# A nanobody against a peptide with a nif11-like leader

The starting design was a nanobody lying across a Sphingomonadaceae ribosomally synthesized peptide with a nif11-like leader, possibly just one domain of it.

Target: MEDRKHIHDFVHRLWQSPELRARFEADAGAVLAEQGFAEAECALLLDGEFPALGELGMHPLAQMVYSLARNPQIADQISFGDYLEDLE

Starting nanobody: QVQLQESGGGLVQAGGSLRLSCAASGSIISRGFNGWYRQAPGKQRELVAAIMPDGFTLYANSVKGRFTISRDNAANTVYLQMNSLKPEDTAVYYCNVLYPRGGGRYEMYWGQGTQVTVSS

Backbone model:
């Protein structure tokens, strides 16, 4: 399994689930720990700025989707179509 | 306090071109993730194009090769050049800025939208 696939799968789940987005907004650290990310990975995801996300090897689309997902009110209004299916 | 204002929309025949502008009233373009979204009636707002602070660009598959996003940091303005327009490009186009606030938090700015109508 490629390192970034686990991260991209999490971003996909975060986008697909309003409940997960709400939990992530409430306690991002707890959610990341549940997903099995290593401590260094959690620190970069919690930092959340584009340089940190790039250090994780995230595709630029995944970086944007992750950032938008942290604003759950807007997520239901936006469609990425088939974009996320191209992440590997 | 900071506002985004889109301009450049209008009515155009299929095959034509338009250039959208998004001017910011404050200095938020250079360090932000800048995007253009569009919303057709009865549909969700969808990403069309985006440019990251490092200059990397993203495009929806439906617009690749036809649209170009760019920015002018000195002018606090983001552009969307739209060529070879099709009737299915008809929508209200919104610019968006995700501006970092630190700590993994972002402030989100939206413009009021500009209508693009492409007639066949």
């Amino acid at each position: 399994m490629e390192d970034r696939k686990h991260i991209h799968d999490f971003v996909h789940r975060l986008w697909q689930s309003p409940e997960l987005r709400a939990r992530f907004e409430a306690d991002a650290g707890a959610v990341l720990a549940e997903q099995g990310f290593a401590e260094a990975e959690c620190a970069l995801l919690l930092d959340g700025e584009f340089p940190a996300l790039g250090e994780l090897g995230m595709h630029p689309l995944a970086q944007m989707v992750y950032s938008l997902a942290r604003n759950p009110q807007i997520a239901d209004q936006i469609s990425f179509g088939d974009y996320l299916e191209d992440l590997e | 306090q900071v506002q985004l204002q889109e301009s450049g929309g209008g009515l155009v025949q299929a095959g034509g071109s338009l250039r959208l502008s998004c001017a910011a009233s404050g200095s938020i373009i250079s360090r932000g993730f800048n995007g253009w979204y569009r919303q057709a009636p009865g549909k969700q707002r969808e990403l069309v194009a985006a440019i990251m602070p490092d200059g990397f660009t993203l495009y929806a598959n439906s617009v690749k090769g036809r649209f170009t996003i760019s920015r002018d940091n000195a002018a606090n303005t983001v552009y969307l050049q739209m060529n070879s327009l099709k009737p299915e490009d008809t929508a209200v186009y919104y610019c968006n800025v995700l501006y970092p606030r630190g700590g993994g938090r972002y402030e989100m700015y939206w413009g009021q939208g500009t209508q693009v109508t492409v007639s066949s």

With each chain numbered sequentially, the binder's Phe33 and CDR2 covered a hydrophobic patch formed by target Phe50, Pro60, Leu61 and Met64. CDR3 reached from target Asp47 to Ile74, and the framework met target Ile78, Ser79 and Tyr83. All structures and outcomes here are computed predictions, with no measured affinity behind them.

## CDR3 and the edge of CDR2

The first step, G103T with G104S, ranked lower than the start. In CDR3, Gly103 had grazed target Leu46, Asp47 and Glu49, while Gly104 made a backbone hydrogen bond with target Asp47. The mutant could not be placed confidently. The loop may need glycine's flexibility, though neither mutation was tested alone.

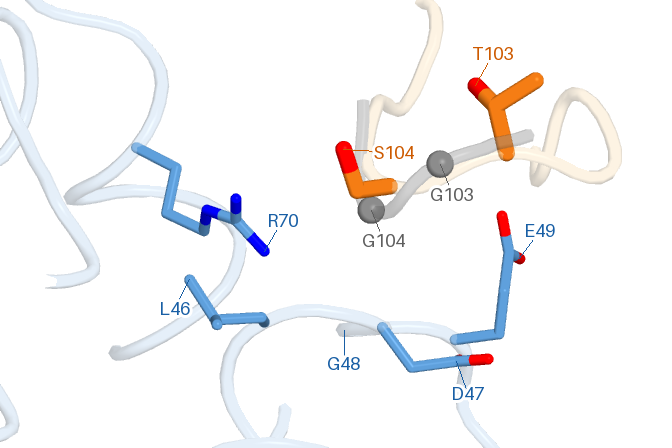
G103T and G104S near target Leu46, Asp47 and Glu49, with old side chains gray, new ones orange and target residues blue. Dashes in these pictures mark polar contacts in a single prediction; the text counts only contacts that most of the models share.

M108D also scored below the start. Met108 in CDR3 had rested on target Ile74, and with aspartate the binder's position became uncertain. A charged carboxylate is plausibly a poor partner for that hydrocarbon surface.

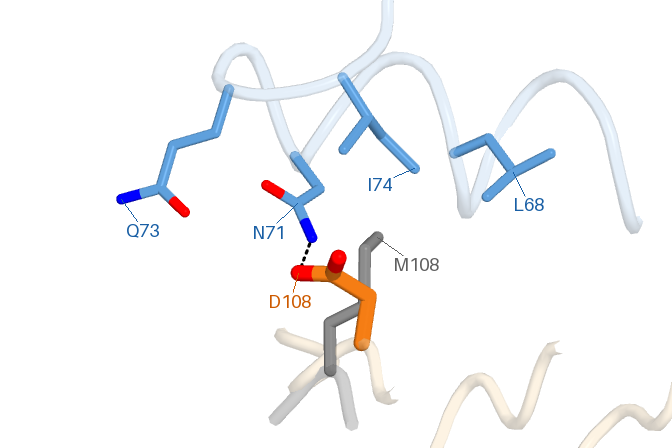
M108D beside target Leu68, Asn71 and Ile74.

F56Y ranked about level and was not kept. Tyrosine preserved this CDR2 residue's packing on target Pro60 and added a hydrogen bond to target His59. The bond apparently brought little, perhaps because water serves those groups equally well.

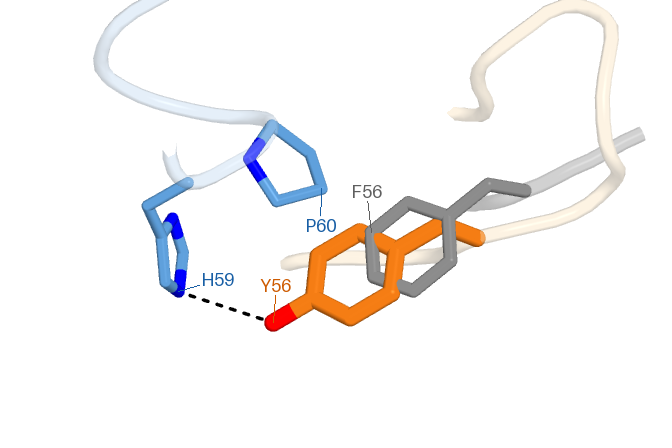
F56Y beside target His59 and Pro60.

P100I with M108L was inferior by the score. Within CDR3, Pro100 had only brushed target Glu49, and Met108 had covered target Ile74. No reliable pose emerged, so either the lost proline rigidity or leucine's branched shape could be responsible.

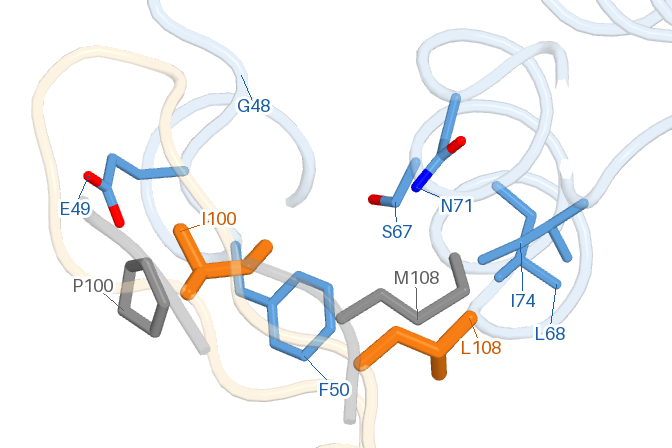
P100I and M108L with target Glu49, Phe50 and Ile74.

## The helical face under CDR2 and CDR3

L58Y with R105L scored above the start and became the working design. In CDR2, Leu58 had touched target Pro60 and Leu61; tyrosine lay instead on Leu61 and Met64. The binder's Phe56 also gained contact with target His59 and Leu61, although framework Trp110 left target Ile78. Position 105 in CDR3 had no stable contact before or after. The broader ring is a tempting explanation, but the pair cannot be separated.

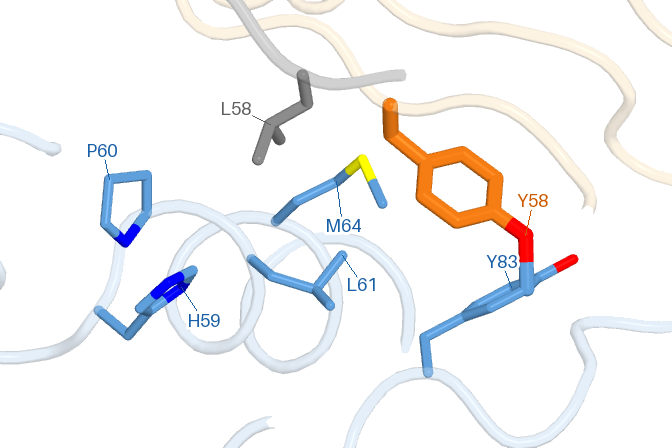
L58Y among target Pro60, Leu61 and Met64.

F56L ranked lower than this new working design. Phenylalanine had spanned target His59, Pro60 and Leu61, whereas leucine reached only Pro60. The binder's Met52 and Tyr58 also lost target Met64, suggesting that the ring supported its neighbours' packing.

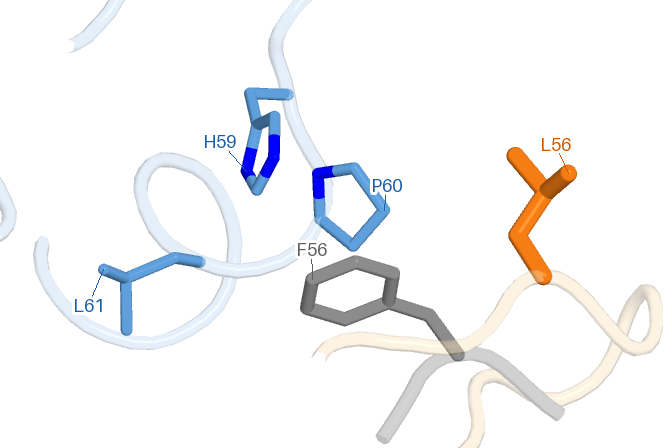
F56L against target His59, Pro60 and Leu61.

L98N ranked far higher and was carried forward. Leu98, at the base of CDR3, had simply packed on target Leu68. Asparagine kept that contact and hydrogen-bonded to the target's Ser67, through both side chain and backbone, and to its Asn71. Elsewhere, binder Arg31 formed a salt bridge with target Glu49, and the Gly104 backbone bonded to target Arg70. A similarly sized amide probably satisfied polar groups that leucine could only cover.

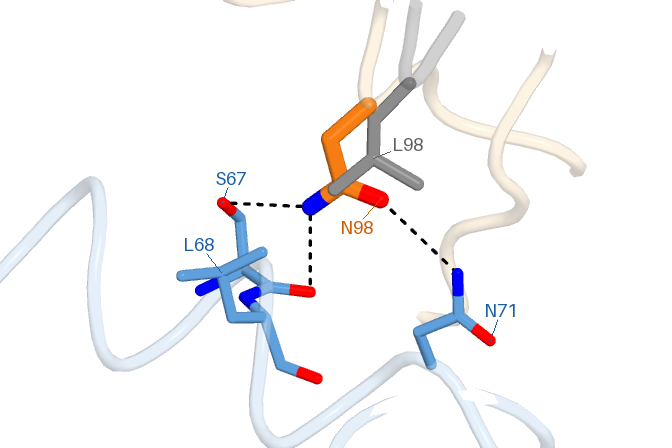
L98N with target Ser67, Leu68 and Asn71.

F56L, repeated on the Asn98 background, was inferior by the score. The ring had by then extended over target His59, Pro60, Leu61 and Met64, while leucine scarcely reached Pro60. The Arg31 salt bridge went too. Hydrophobicity alone seemed insufficient at this position.

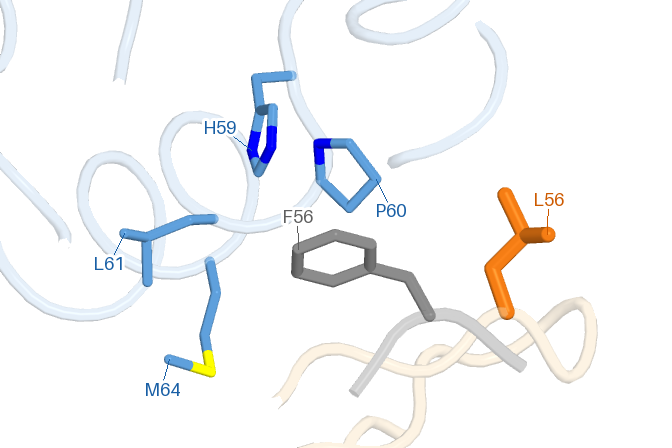
F56L with target His59, Pro60, Leu61 and Met64.

## Around the target's Glu49, Phe50 and Ser67

R31W scored far below the working design. Arginine in CDR1 had paired with target Glu49; tryptophan merely skimmed target Phe50, and binder Asn98 lost its bonds to target Ser67. A positive charge appears to suit this acidic spot much better than aromatic bulk.

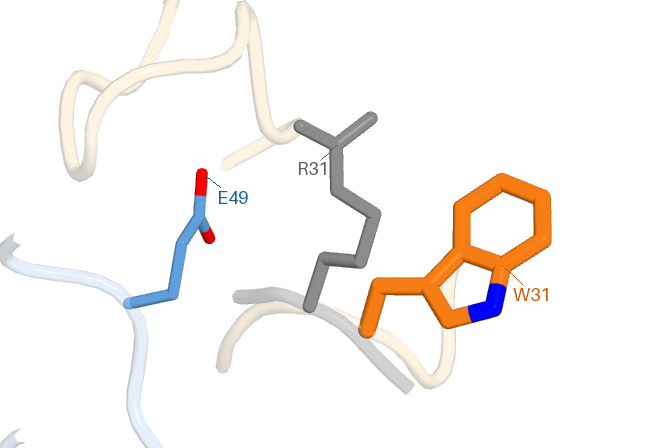
R31W near target Glu49.

M52T with F56Y ranked far lower. In CDR2, threonine retained target Phe50 and Met64 but lost the contact methionine had made with Gln63. Tyr56 held target His59 and Pro60 while giving up Leu61 and Met64, and binder Asn98 again let go of target Ser67. F56Y had been neutral earlier, which casts suspicion on the shorter threonine, but the background had since changed.

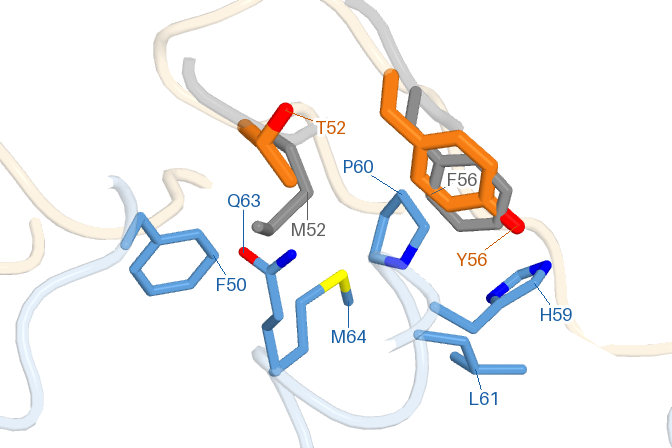
M52T and F56Y with target Phe50, His59, Pro60, Gln63 and Met64.

Y106E was greatly inferior by the score. Tyr106 in CDR3 had packed against target Gly48, Ser67, Arg70 and Asn71, hydrogen-bonding to the backbones of Gly48 and Arg70. Glutamate made a salt bridge with Arg70 and a hydrogen bond to Ser67, but covered less surface, and binder Arg31 lost target Glu49. The new charge pair apparently could not replace a well-fitted ring.

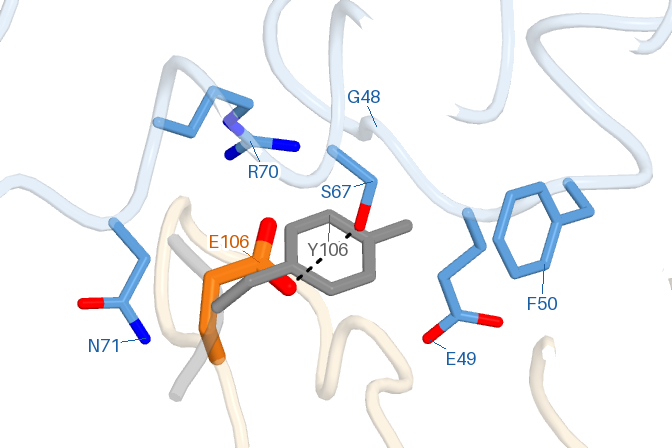
Y106E among target Gly48, Ser67, Arg70 and Asn71.

Y106N with E107H ranked far lower as well. Tyrosine's extensive contacts shrank to a hydrogen bond from asparagine to the target's Ser67 backbone. Next door, Glu107 had hardly touched target Asn71, and histidine found no lasting partner. Losing the ring is the likelier cause, although it was not isolated here.

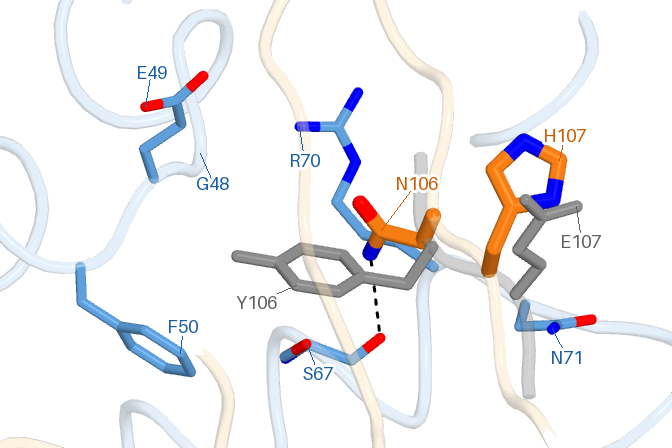
Y106N and E107H near target Gly48, Ser67, Arg70 and Asn71.

## The Met64 patch

F33W with A50E scored below the working design. Tryptophan in CDR1 kept phenylalanine's contacts with target Phe50, Met64 and Leu68 and added Ser67. Glutamate in CDR2 lay against target Met64, as alanine had, and the Arg31 salt bridge disappeared. Crowding by the larger ring, or a charge on hydrophobic surface, may have outweighed the added contact.

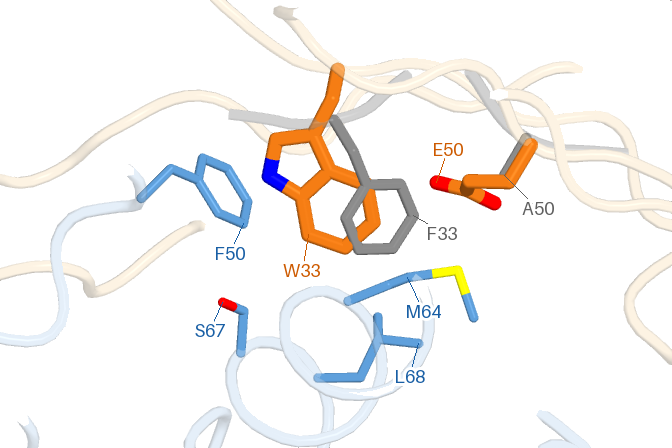
F33W and A50E with target Phe50, Met64, Ser67 and Leu68.

Y58G ranked lower. Tyrosine had covered target Leu61, Met64 and Phe80, whereas glycine left only a faint contact with Leu61. This single mutation suggested that the side chain at 58 usefully fills the patch.

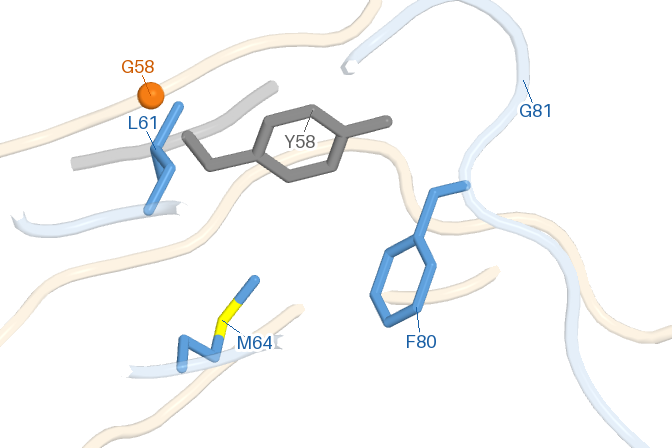
Y58G beside target Leu61, Met64 and Phe80.

## The rims near Arg70 and Pro60

R31M with Y106R was inferior by the score. Methionine lost the salt bridge to target Glu49 and made no consistent contact. Arg106 took over that pairing and bonded to target Ser67, but surrendered tyrosine's packing, while binder Asn98 lost its own bonds to Ser67. Supplying the charge from CDR3 apparently did not make up the difference.

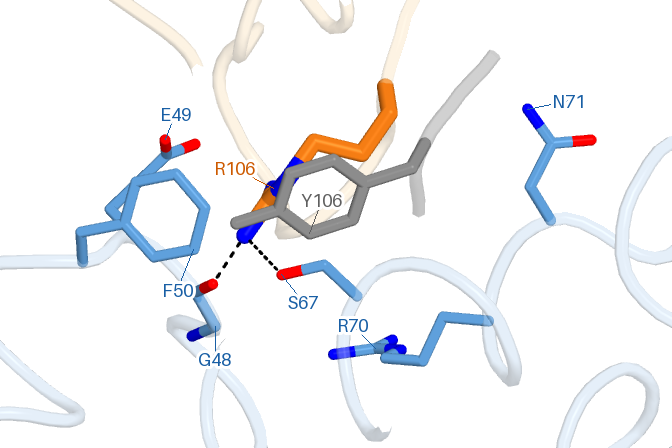
Y106R among target Gly48, Glu49, Ser67 and Arg70.

P100V with G103P scored below the working design. Valine packed on target Arg70 where proline had met Glu49, and Pro103 settled on target Leu46, which glycine had only grazed. Meanwhile, binder Gly104 and Leu105 lost their contacts with target Arg70. As in the earlier pairs involving these positions, altered loop geometry may have been the cost.

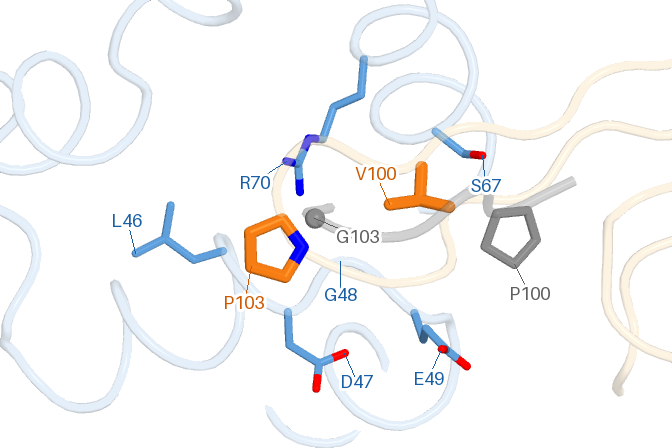
P100V and G103P near target Leu46, Glu49 and Arg70.

F56W ranked higher and became the working design. Tryptophan kept phenylalanine's contacts with target His59, Pro60 and Leu61, though not Met64. Framework Leu47 shifted from target Ser79 and Phe80 to Met64 and Tyr83. The contacts do not clearly explain the gain, but a broader ring may cover the Pro60 ridge better, consistent with leucine's poorer showing.

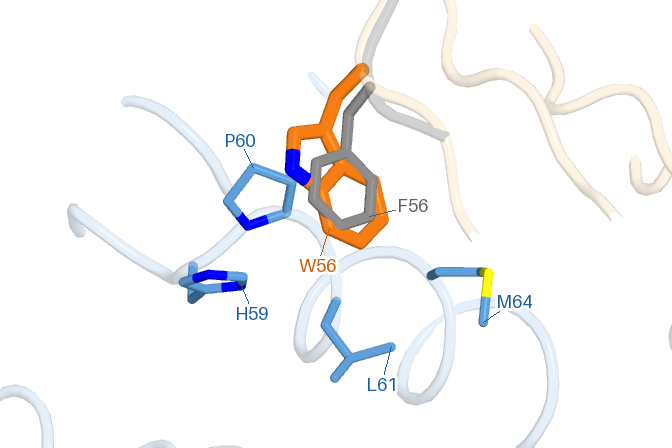
F56W against target His59, Pro60, Leu61 and Met64.

## The whole interface

The best design carried F56W, L58Y, L98N and R105L. It ranked far higher than the start, and its interface was predicted with confidence.

Final nanobody: QVQLQESGGGLVQAGGSLRLSCAASGSIISRGFNGWYRQAPGKQRELVAAIMPDGWTYYANSVKGRFTISRDNAANTVYLQMNSLKPEDTAVYYCNVNYPRGGGLYEMYWGQGTQVTVSS

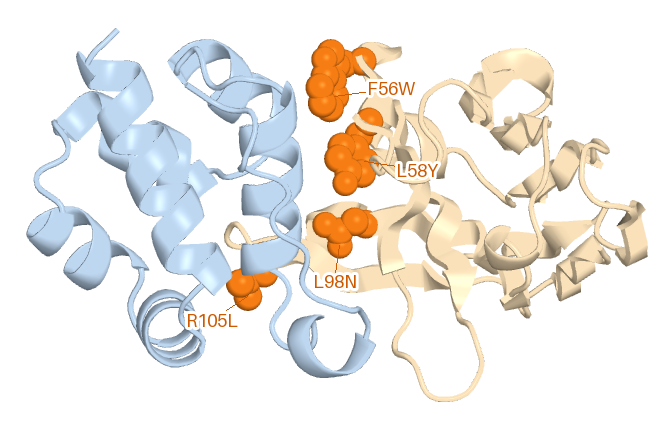
The final complex, with the target pale blue, the binder pale orange and side chains that differ from the start as orange spheres.

The predictions favor broad hydrophobic coverage of the target's Phe50, Pro60, Leu61 and Met64. On the binder, that means a large aromatic at 56, tryptophan being the best tried, and tyrosine at 58. Phe33 and Met52 are worth retaining, though they were changed only in pairs.

The polar side of the target calls for a compact amide at binder position 98 to bond with target Ser67, arginine at 31 opposite target Glu49, and tyrosine at 106 between target Gly48 and Arg70. Met108 and the framework complete the interface over target Ile74 and Ile78.

The predictions disfavor shrinking the binder's rings at 56, 58 or 106, even in exchange for a salt bridge at 106, and placing an acid at 108. With less certainty, they also argue against an acid at binder position 50 and against replacing Pro100 or the glycines at 103 and 104 in CDR3.